# Design review: a minibinder for an Acinetobacter surface-adhesin protein E-like protein

The target was a surface-adhesin protein E-like domain-containing protein from Acinetobacter, possibly a single domain of it.

Target sequence: MKGIILISSLLISNLCFGTDWVEVQNKEGNSVQVDMDSVQSISNQKKLAWMRAMKNEDGDLIKSTMHVEVDCSKKTFKNKELIIKTNEEVVFQNSKMNNKTYNPKPDSGAWLILKTLCT

Starting minibinder, 84 residues: QIFFEDESFQNFLKEVLKNYREIKKEIRKAVREAKKKGASREEQLKLAKELLKAFNKLLKKKMAPFGPQISPTVVEKVFAEEEE

Predicted starting complex, target first:
């Protein structure tokens, strides 16, 4: 009994470290979110995070999820991985994105994520 | 490229969904035909994987800059649906 309880306690503790998707924008049902629990500081000015966009199109829920490196000093993103799901089915995944630097447009969903992460 | 609102990303997303549905249909058709001819499940799986590999090779030429791969989960999905 004590060994089972200890294992269960460890599992419960791990389950308490869930995701925290915060919506930064919603335009006409297109939601842009960032997972605040995924944020890792690489340096004083650089962070890793998971972000996503979700929308309904023709009865399908489409999620586009990205793992990004944010540079708070340059106000730029690098996309490291892209995952696309439709109705929870993975339809595309590329973990070797070209790491091209992106400068988000003012007031875009990506810009709002930048402001959220780089406060 | 972080472009959820960007027209180029939206066009890419539409292309990904279209290609996913196309290869899923093609794999299902090929697997059903092979099954009718007495192919084993192992032979059916090999055929599905070879079709996906060939399809992704063609997509790689068409879908820069995003690096085009339809997920191998499409094979698993086809076989799950065939057992239903």
């Amino acid at each position: 009994m004590k060994g089972i309880i200890l294992i269960s306690s460890l599992l419960i503790s791990n389950l308490c470290f869930g995701t925290d998707w915060v919506e930064v924008q919603n335009k006409e049902g297109n939601s842009v979110q960032v997972d605040m629990d995924s944020v890792q500081s690489i340096s004083n000015q650089k962070k890793l995070a998971w972000m996503r966009a979700m929308k309904n199109e023709d009865g399908d829920l489409i999620k586009s999820t990205m793992h990004v490196e944010v540079d708070c000093s340059k106000k730029t993103f690098k996309n490291k991985e892209l995952i696309i799901k439709t109705n929870e089915e993975v339809v595309f995944q590329n973990s070797k994105m070209n790491n091209k630097t992106y400068n988000p447009k003012p007031d875009s969903g990506a810009w709002l994520i930048l402001k959220t992460l780089c406060t | 490229q972080i472009f959820f609102e960007d027209e180029s990303f939206q066009n890419f997303l539409k292309e990904v969904l279209k290609n996913y549905r196309e290869i899923k249909k093609e794999i299902r058709k090929a697997v059903r035909e092979a099954k009718k001819k007495g192919a084993s499940r192992e032979e059916q799986l090999k055929l599905a994987k070879e079709l996906l590999k060939a399809f992704n090779k063609l997509l790689k030429k068409k879908m820069a800059p995003f690096g085009p791969q339809i997920s191998p989960t499409v094979v698993e999905k086809v076989f799950a649906e065939e057992e239903e």

The site lay mostly on the target's β-strands. It included one hydrophobic patch around V32, M51, A53 and M66, and another across I62, L82, I84, V91 and F92. Charged K55, D60 and E89 and a loop carrying Y102 also belonged to it. The starting binder met this surface with its N-terminal loop, helix 1, a later loop and helix 3.

All structures and outcomes here were computed, so effects on binding are plausible predictions rather than measurements. Each variant was made from the incumbent, the best design at that point, and compared with it. Replacements always refer to binder residues.

1. I2→D with G67→N gave a poorer predicted binder. Both positions were in loops: I2 had rested against target N79, while G67 had only grazed target F92 and N94. The variant could not be placed reliably, so no new contacts were available to explain the decline.

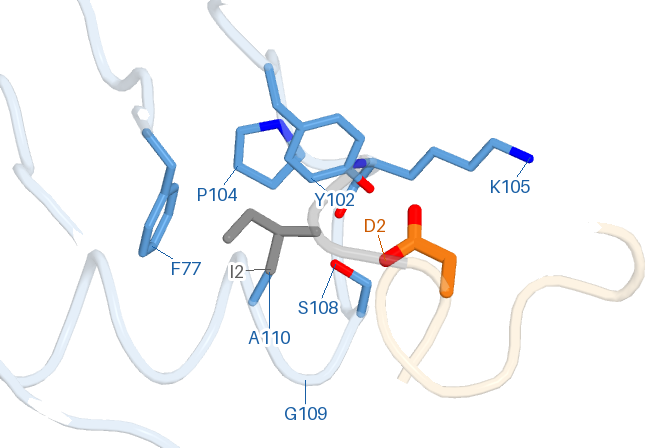
I2→D laid onto the earlier pose near target F77, Y102 and K105, with the old side chain gray, the new one orange and target residues blue. The close-ups each come from a single predicted structure, whose polar contacts are dashed; the text follows the consensus of the predictions, so the two can differ.

2. E5→Y with S71→M was inferior by the score. In the N-terminal loop, tyrosine lay against target V32 and G109 but lacked glutamate's hydrogen bond to the G109 backbone. In the later loop, methionine met target F92 and Q93, and the backbone pairing with target V91 disappeared. The new packing probably did not repay the lost hydrogen bonds.

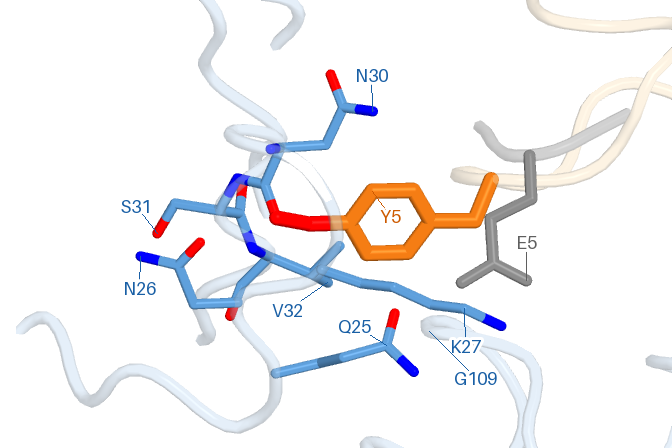
E5→Y beside target Q25, V32 and G109.

3. F3→S, P65→K and K77→T left the score about level, and the starting design stayed. Loop residue 3 largely withdrew from target Y102, as did helix 3 residue 77 from target E89. Loop residue 65 lost a marginal contact with target N98, and binder L17 left target T86. These contacts appeared to contribute little.

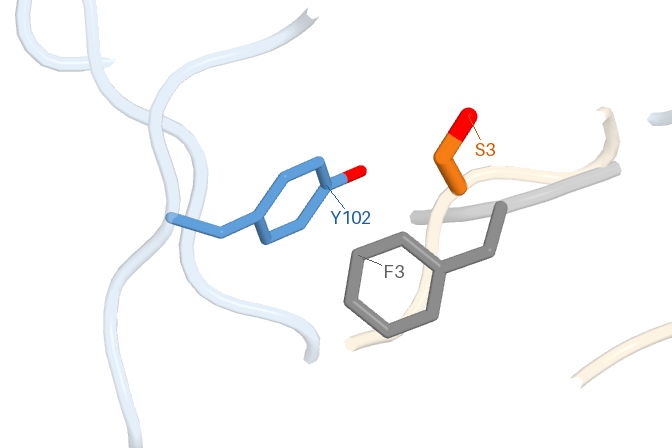
F3→S beside target Y102.

4. L13→F with K77→H produced a far poorer predicted binder. L13, in helix 1, had fitted against target I62 and I84, and K77 against target E89; the variant had no dependable placement. Since threonine had been tolerated at position 77, crowding by the rigid phenyl ring was the likelier cause, though it was not tested alone.

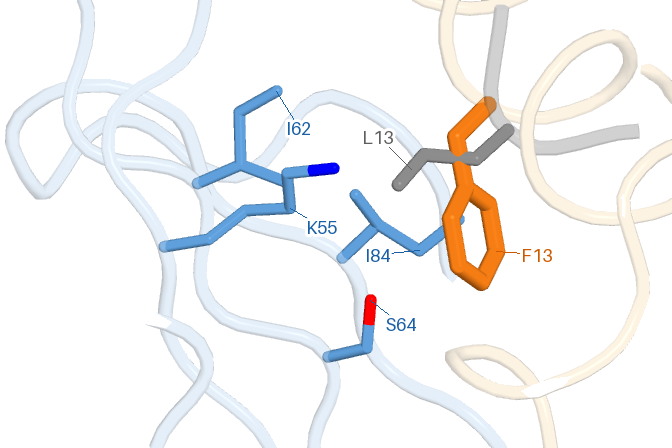
L13→F among target K55, I62, S64 and I84.

5. E5→L with L17→A was far inferior by the score. Leucine could not reproduce the loop glutamate's hydrogen bond to target G109, and alanine removed most of a helix 1 side chain that had covered target I62 and T86. Either loss could have mattered, and the resulting pose was uncertain.

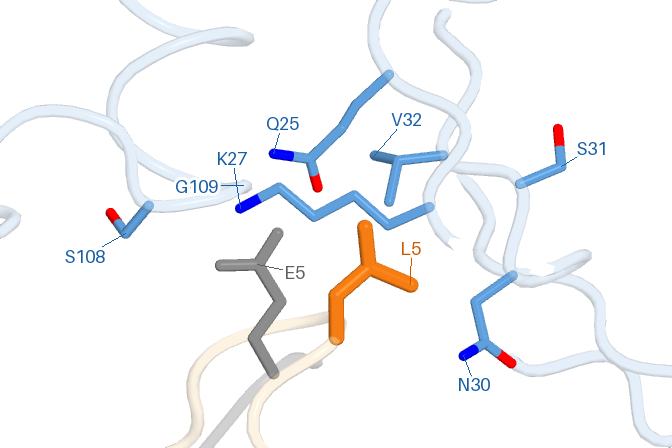
E5→L near target V32, S108 and G109.

6. F3→N alone made an essentially equivalent predicted binder and was not kept. Asparagine only brushed target Y102, where phenylalanine had packed, while binder I2 picked up target M97. The aromatic ring at this loop position again seemed dispensable.

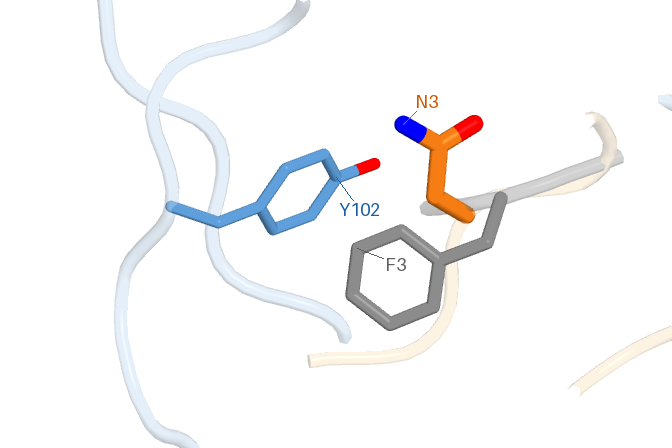
F3→N beside target Y102.

7. I2→E, F12→Y and E33→L together gave a far poorer predicted binder. Loop residue I2 had touched target N79; in helix 1, F12 had lain on target L82 and F92, and E33 had no lasting partner. A charge at position 2 or a hydroxyl against the hydrophobic patch may have been costly, but there was no trustworthy pose to check.

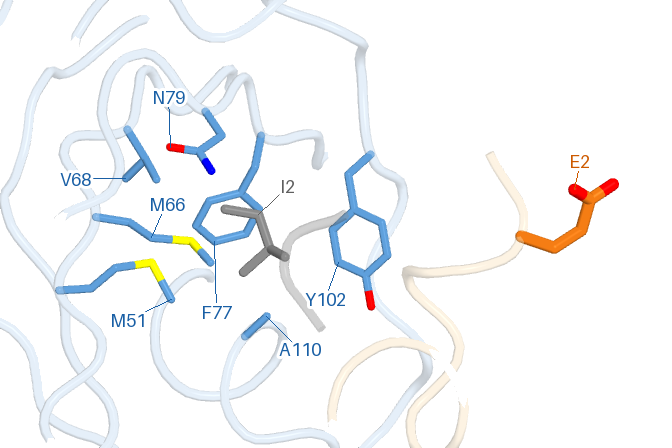
I2→E laid onto the earlier pose near target M66, N79 and Y102.

8. Y20→S scored about the same as the incumbent, which stayed. Serine kept this helix 1 position against target V91 but lost tyrosine's packing and hydrogen bond with target E89. That bond was apparently worth little, as is common for polar groups that water can satisfy instead.

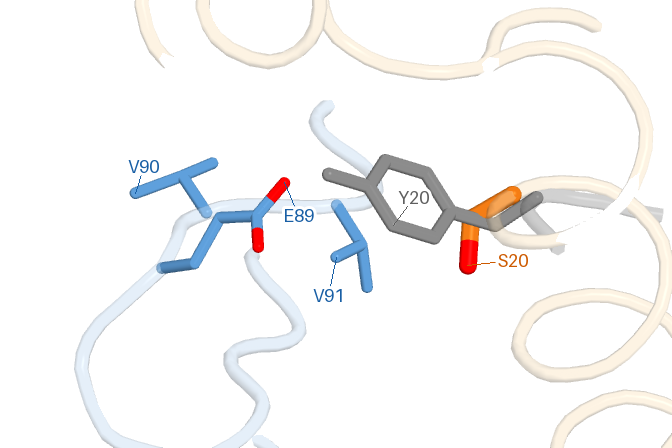
Y20→S beside target E89, V90 and V91.

9. F3→E was superior by the score and became the incumbent. Phenylalanine had met only target Y102. Glutamate also lay along target P104 and K105 and hydrogen-bonded to the target's K105 backbone and S108. Binder D6 gained a salt bridge to target K105, and binder F12 reached target I84. The carboxylate probably engaged this target loop in a way that the shorter serine and asparagine could not.

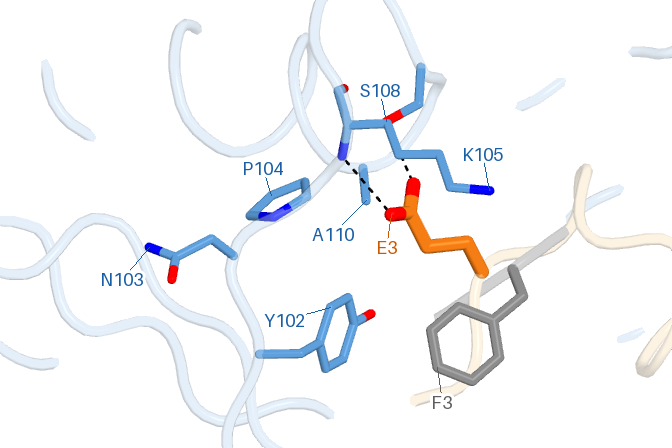
F3→E against target Y102, P104, K105 and S108.

10. Q1→N, V16→L and S71→H gave a far better predicted binder, and all were carried forward. Residue 1 stayed on target Y102. In helix 1, the longer leucine added target V91 to I84 and F92, plausibly filling that patch more completely. The loop histidine kept the backbone pairing with target V91 and traded packing against target F92 for a hydrogen bond to Q93. Binder P68 gained target F92, while binder F12 left target L82 and F92. The individual contributions could not be separated here.

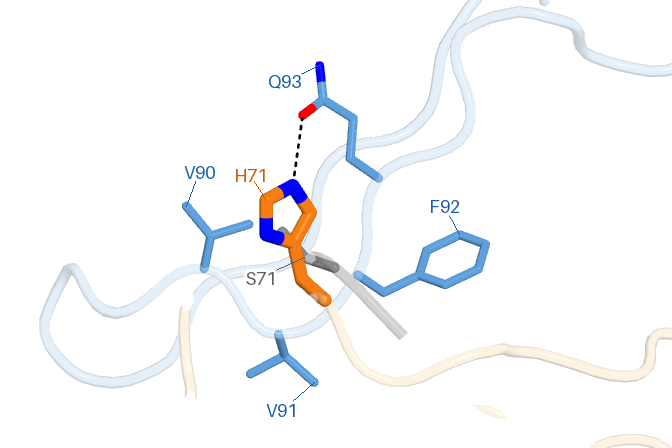
S71→H alongside target V90, V91, F92 and Q93.

11. E3→F, L16→V and H71→S were together far inferior by the score. Phenylalanine abandoned the target loop for target V32, M51, A53 and M66, while binder F4 shifted from that patch toward target M54, K55 and I62. Valine retained only target F92, and serine only target V90, without the backbone pairing. The interface seemed to have slipped out of register.

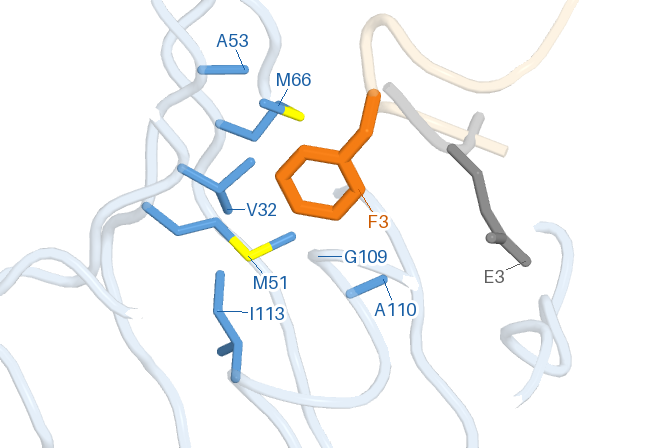
E3→F among target V32, M51, A53 and M66.

12. E3→N with Y20→W yielded a poorer predicted binder. Asparagine held none of glutamate's contacts with the target loop. Tryptophan covered target T86, E89 and V91 but lost the hydrogen bond to E89. Because that bond had been expendable in variant 8, position 3 was the likelier source of the decline.

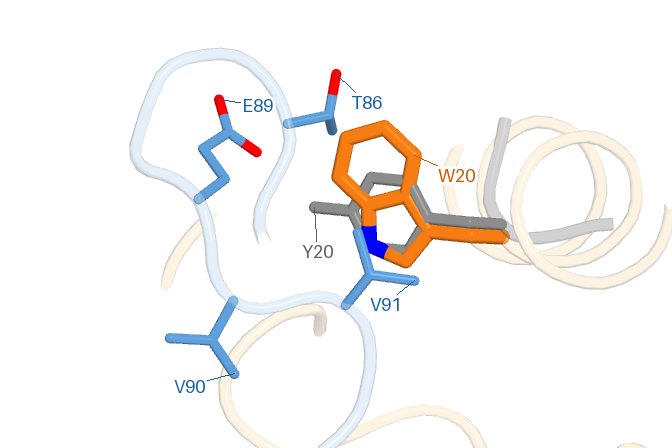
Y20→W near target T86, E89 and V91.

13. L13→S alone was far inferior by the score. Leucine had joined helix 1 to target I62 and I84, and with a small polar side chain there the binder could not be placed with confidence. Taken with variant 4, this suggested a need for a hydrophobic residue of about leucine's size.

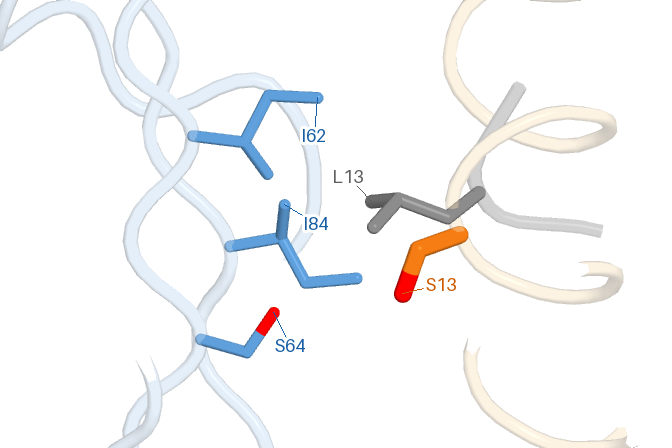
L13→S facing target I62, S64 and I84.

14. With L16→R, the design became a far poorer predicted binder. Leucine had sat against target I84, V91 and F92, which offer no counter-charge for arginine. No reliable pose emerged, probably because burying a long, charged side chain there was too costly.

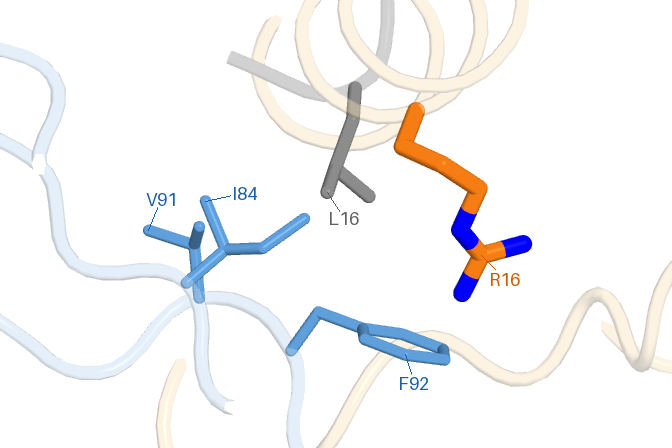
L16→R facing target I84, V91 and F92.

15. Q10→W, Y20→K and R21→H proved far inferior by the score. The original helix 1 residues had made hydrogen bonds to target K55 and E89 and a salt bridge to target D60, respectively. Disturbing these together, or adding tryptophan's bulk, may have been responsible; the placement was too uncertain to tell.

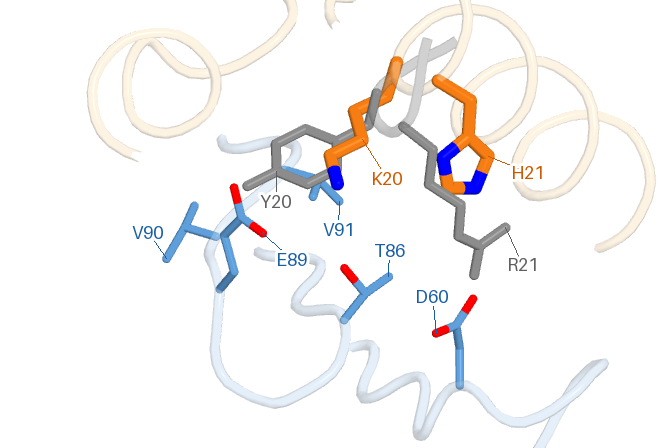
Y20→K and R21→H near target D60, T86, E89 and V91.

16. I2→E, F4→D and L16→I gave a far poorer predicted binder. No dependable pose remained. Loop residue F4 had nestled among target V32, M51, R52, A53, S64 and M66, a largely nonpolar setting ill suited to aspartate. That was a plausible cause, but the new charge at position 2, beside target M66, and the β-branching at position 16 could also have contributed.

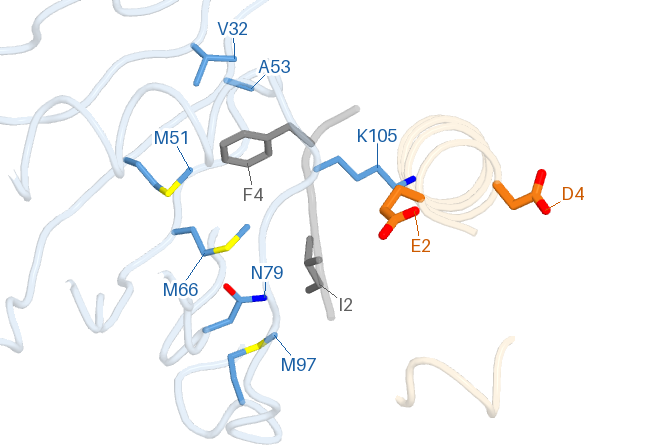
F4→D and I2→E laid onto the earlier pose near target V32, M51, A53 and M66.

17. H71→S alone was inferior by the score. Serine preserved the packing against target V90 and V91 and the backbone pairing, but the hydrogen bond to target Q93 vanished and binder P68 left target F92. Gains elsewhere, including a salt bridge from binder K77 to target E89, did not compensate. Histidine itself therefore helped, perhaps by seating this loop against the strand.

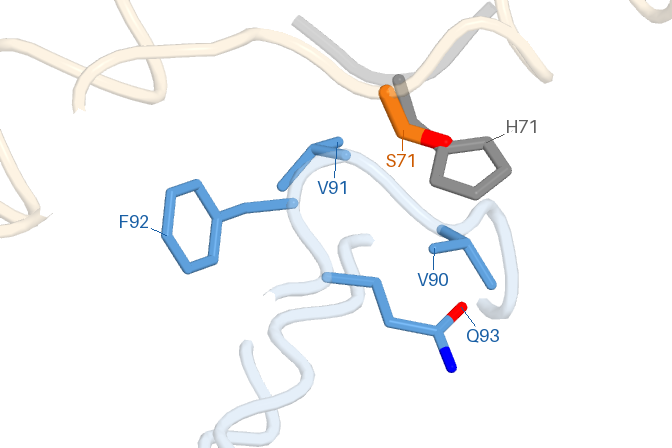
H71→S alongside target V90, V91, F92 and Q93.

18. F12→W with L17→I made a better predicted binder, which became the incumbent. In helix 1, tryptophan covered target L82 and F92, whereas phenylalanine had been touching I84. Isoleucine kept target V91 but released I62 and T86. The broader ring may have supplied the gain, although neither replacement was isolated. Binder H71 lost its bond to target Q93, suggesting that this bond was not essential.

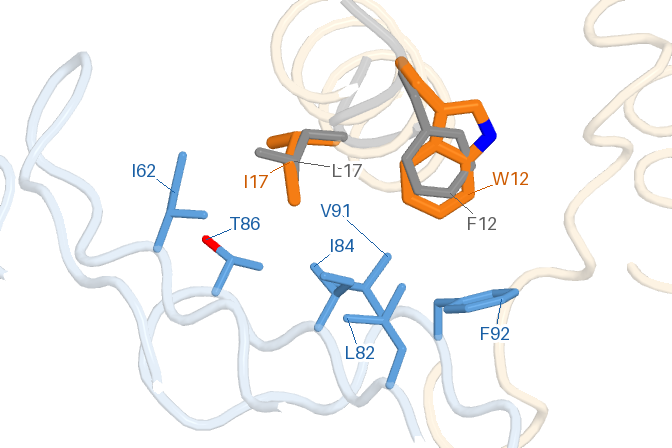
L17→I and F12→W near target I62, L82, I84, V91 and F92.

19. I2→L, E3→R and K14→Y left the score about unchanged and were not adopted. Loop residues 2 and 3 lost their stable contacts, including those with target Y102, and binder E5 lost its bond to target G109. Helix 1 residue 14 only skimmed target E57 before and after. The contacts did not explain why these losses cost so little.

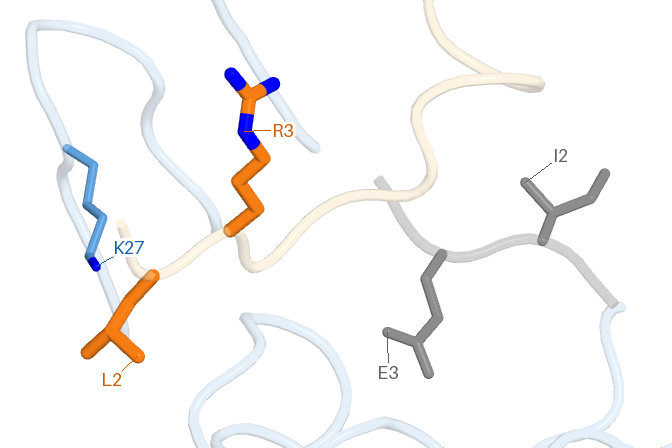
I2→L and E3→R near target K27, with the old binder laid onto the new pose.

The best design overall was variant 18, carrying Q1→N, F3→E, F12→W, V16→L, L17→I and S71→H. It was a far better predicted binder than the start, with a confidently modelled interface.

Final sequence: NIEFEDESFQNWLKELIKNYREIKKEIRKAVREAKKKGASREEQLKLAKELLKAFNKLLKKKMAPFGPQIHPTVVEKVFAEEEE

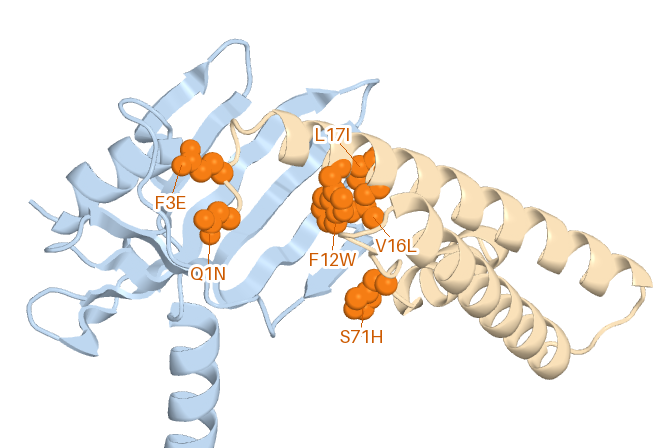
The final complex, with the target pale blue, the binder pale orange and side chains that differ from the start as orange spheres.

The predictions favored a hydrophobic helix face against the target's strands: leucine at binder position 13 on target I62 and I84, leucine at 16 on target I84, V91 and F92, and probably tryptophan at 12 on target L82 and F92. Binder F4 appeared to anchor the other patch, around target V32 and M66, although it was never replaced alone. At binder position 71, histidine was preferred to serine, with its backbone paired to target V91.

Around this core, the predictions favored glutamate at binder position 3 against the target's Y102 loop, though its contacts seemed dispensable in variant 19. Polar links from binder E5, Q10 and R21 to target G109, K55 and D60 were retained, on less direct evidence, while binder positions 14, 20, 65 and 77 tolerated some change. The clearest things to avoid were a small polar residue at binder position 13 and a charged one at 16. Acidic residues at 2 or 4, bulky nonpolar or aromatic residues at 5, and phenylalanine at 13 were also disfavored, though only tested in combinations.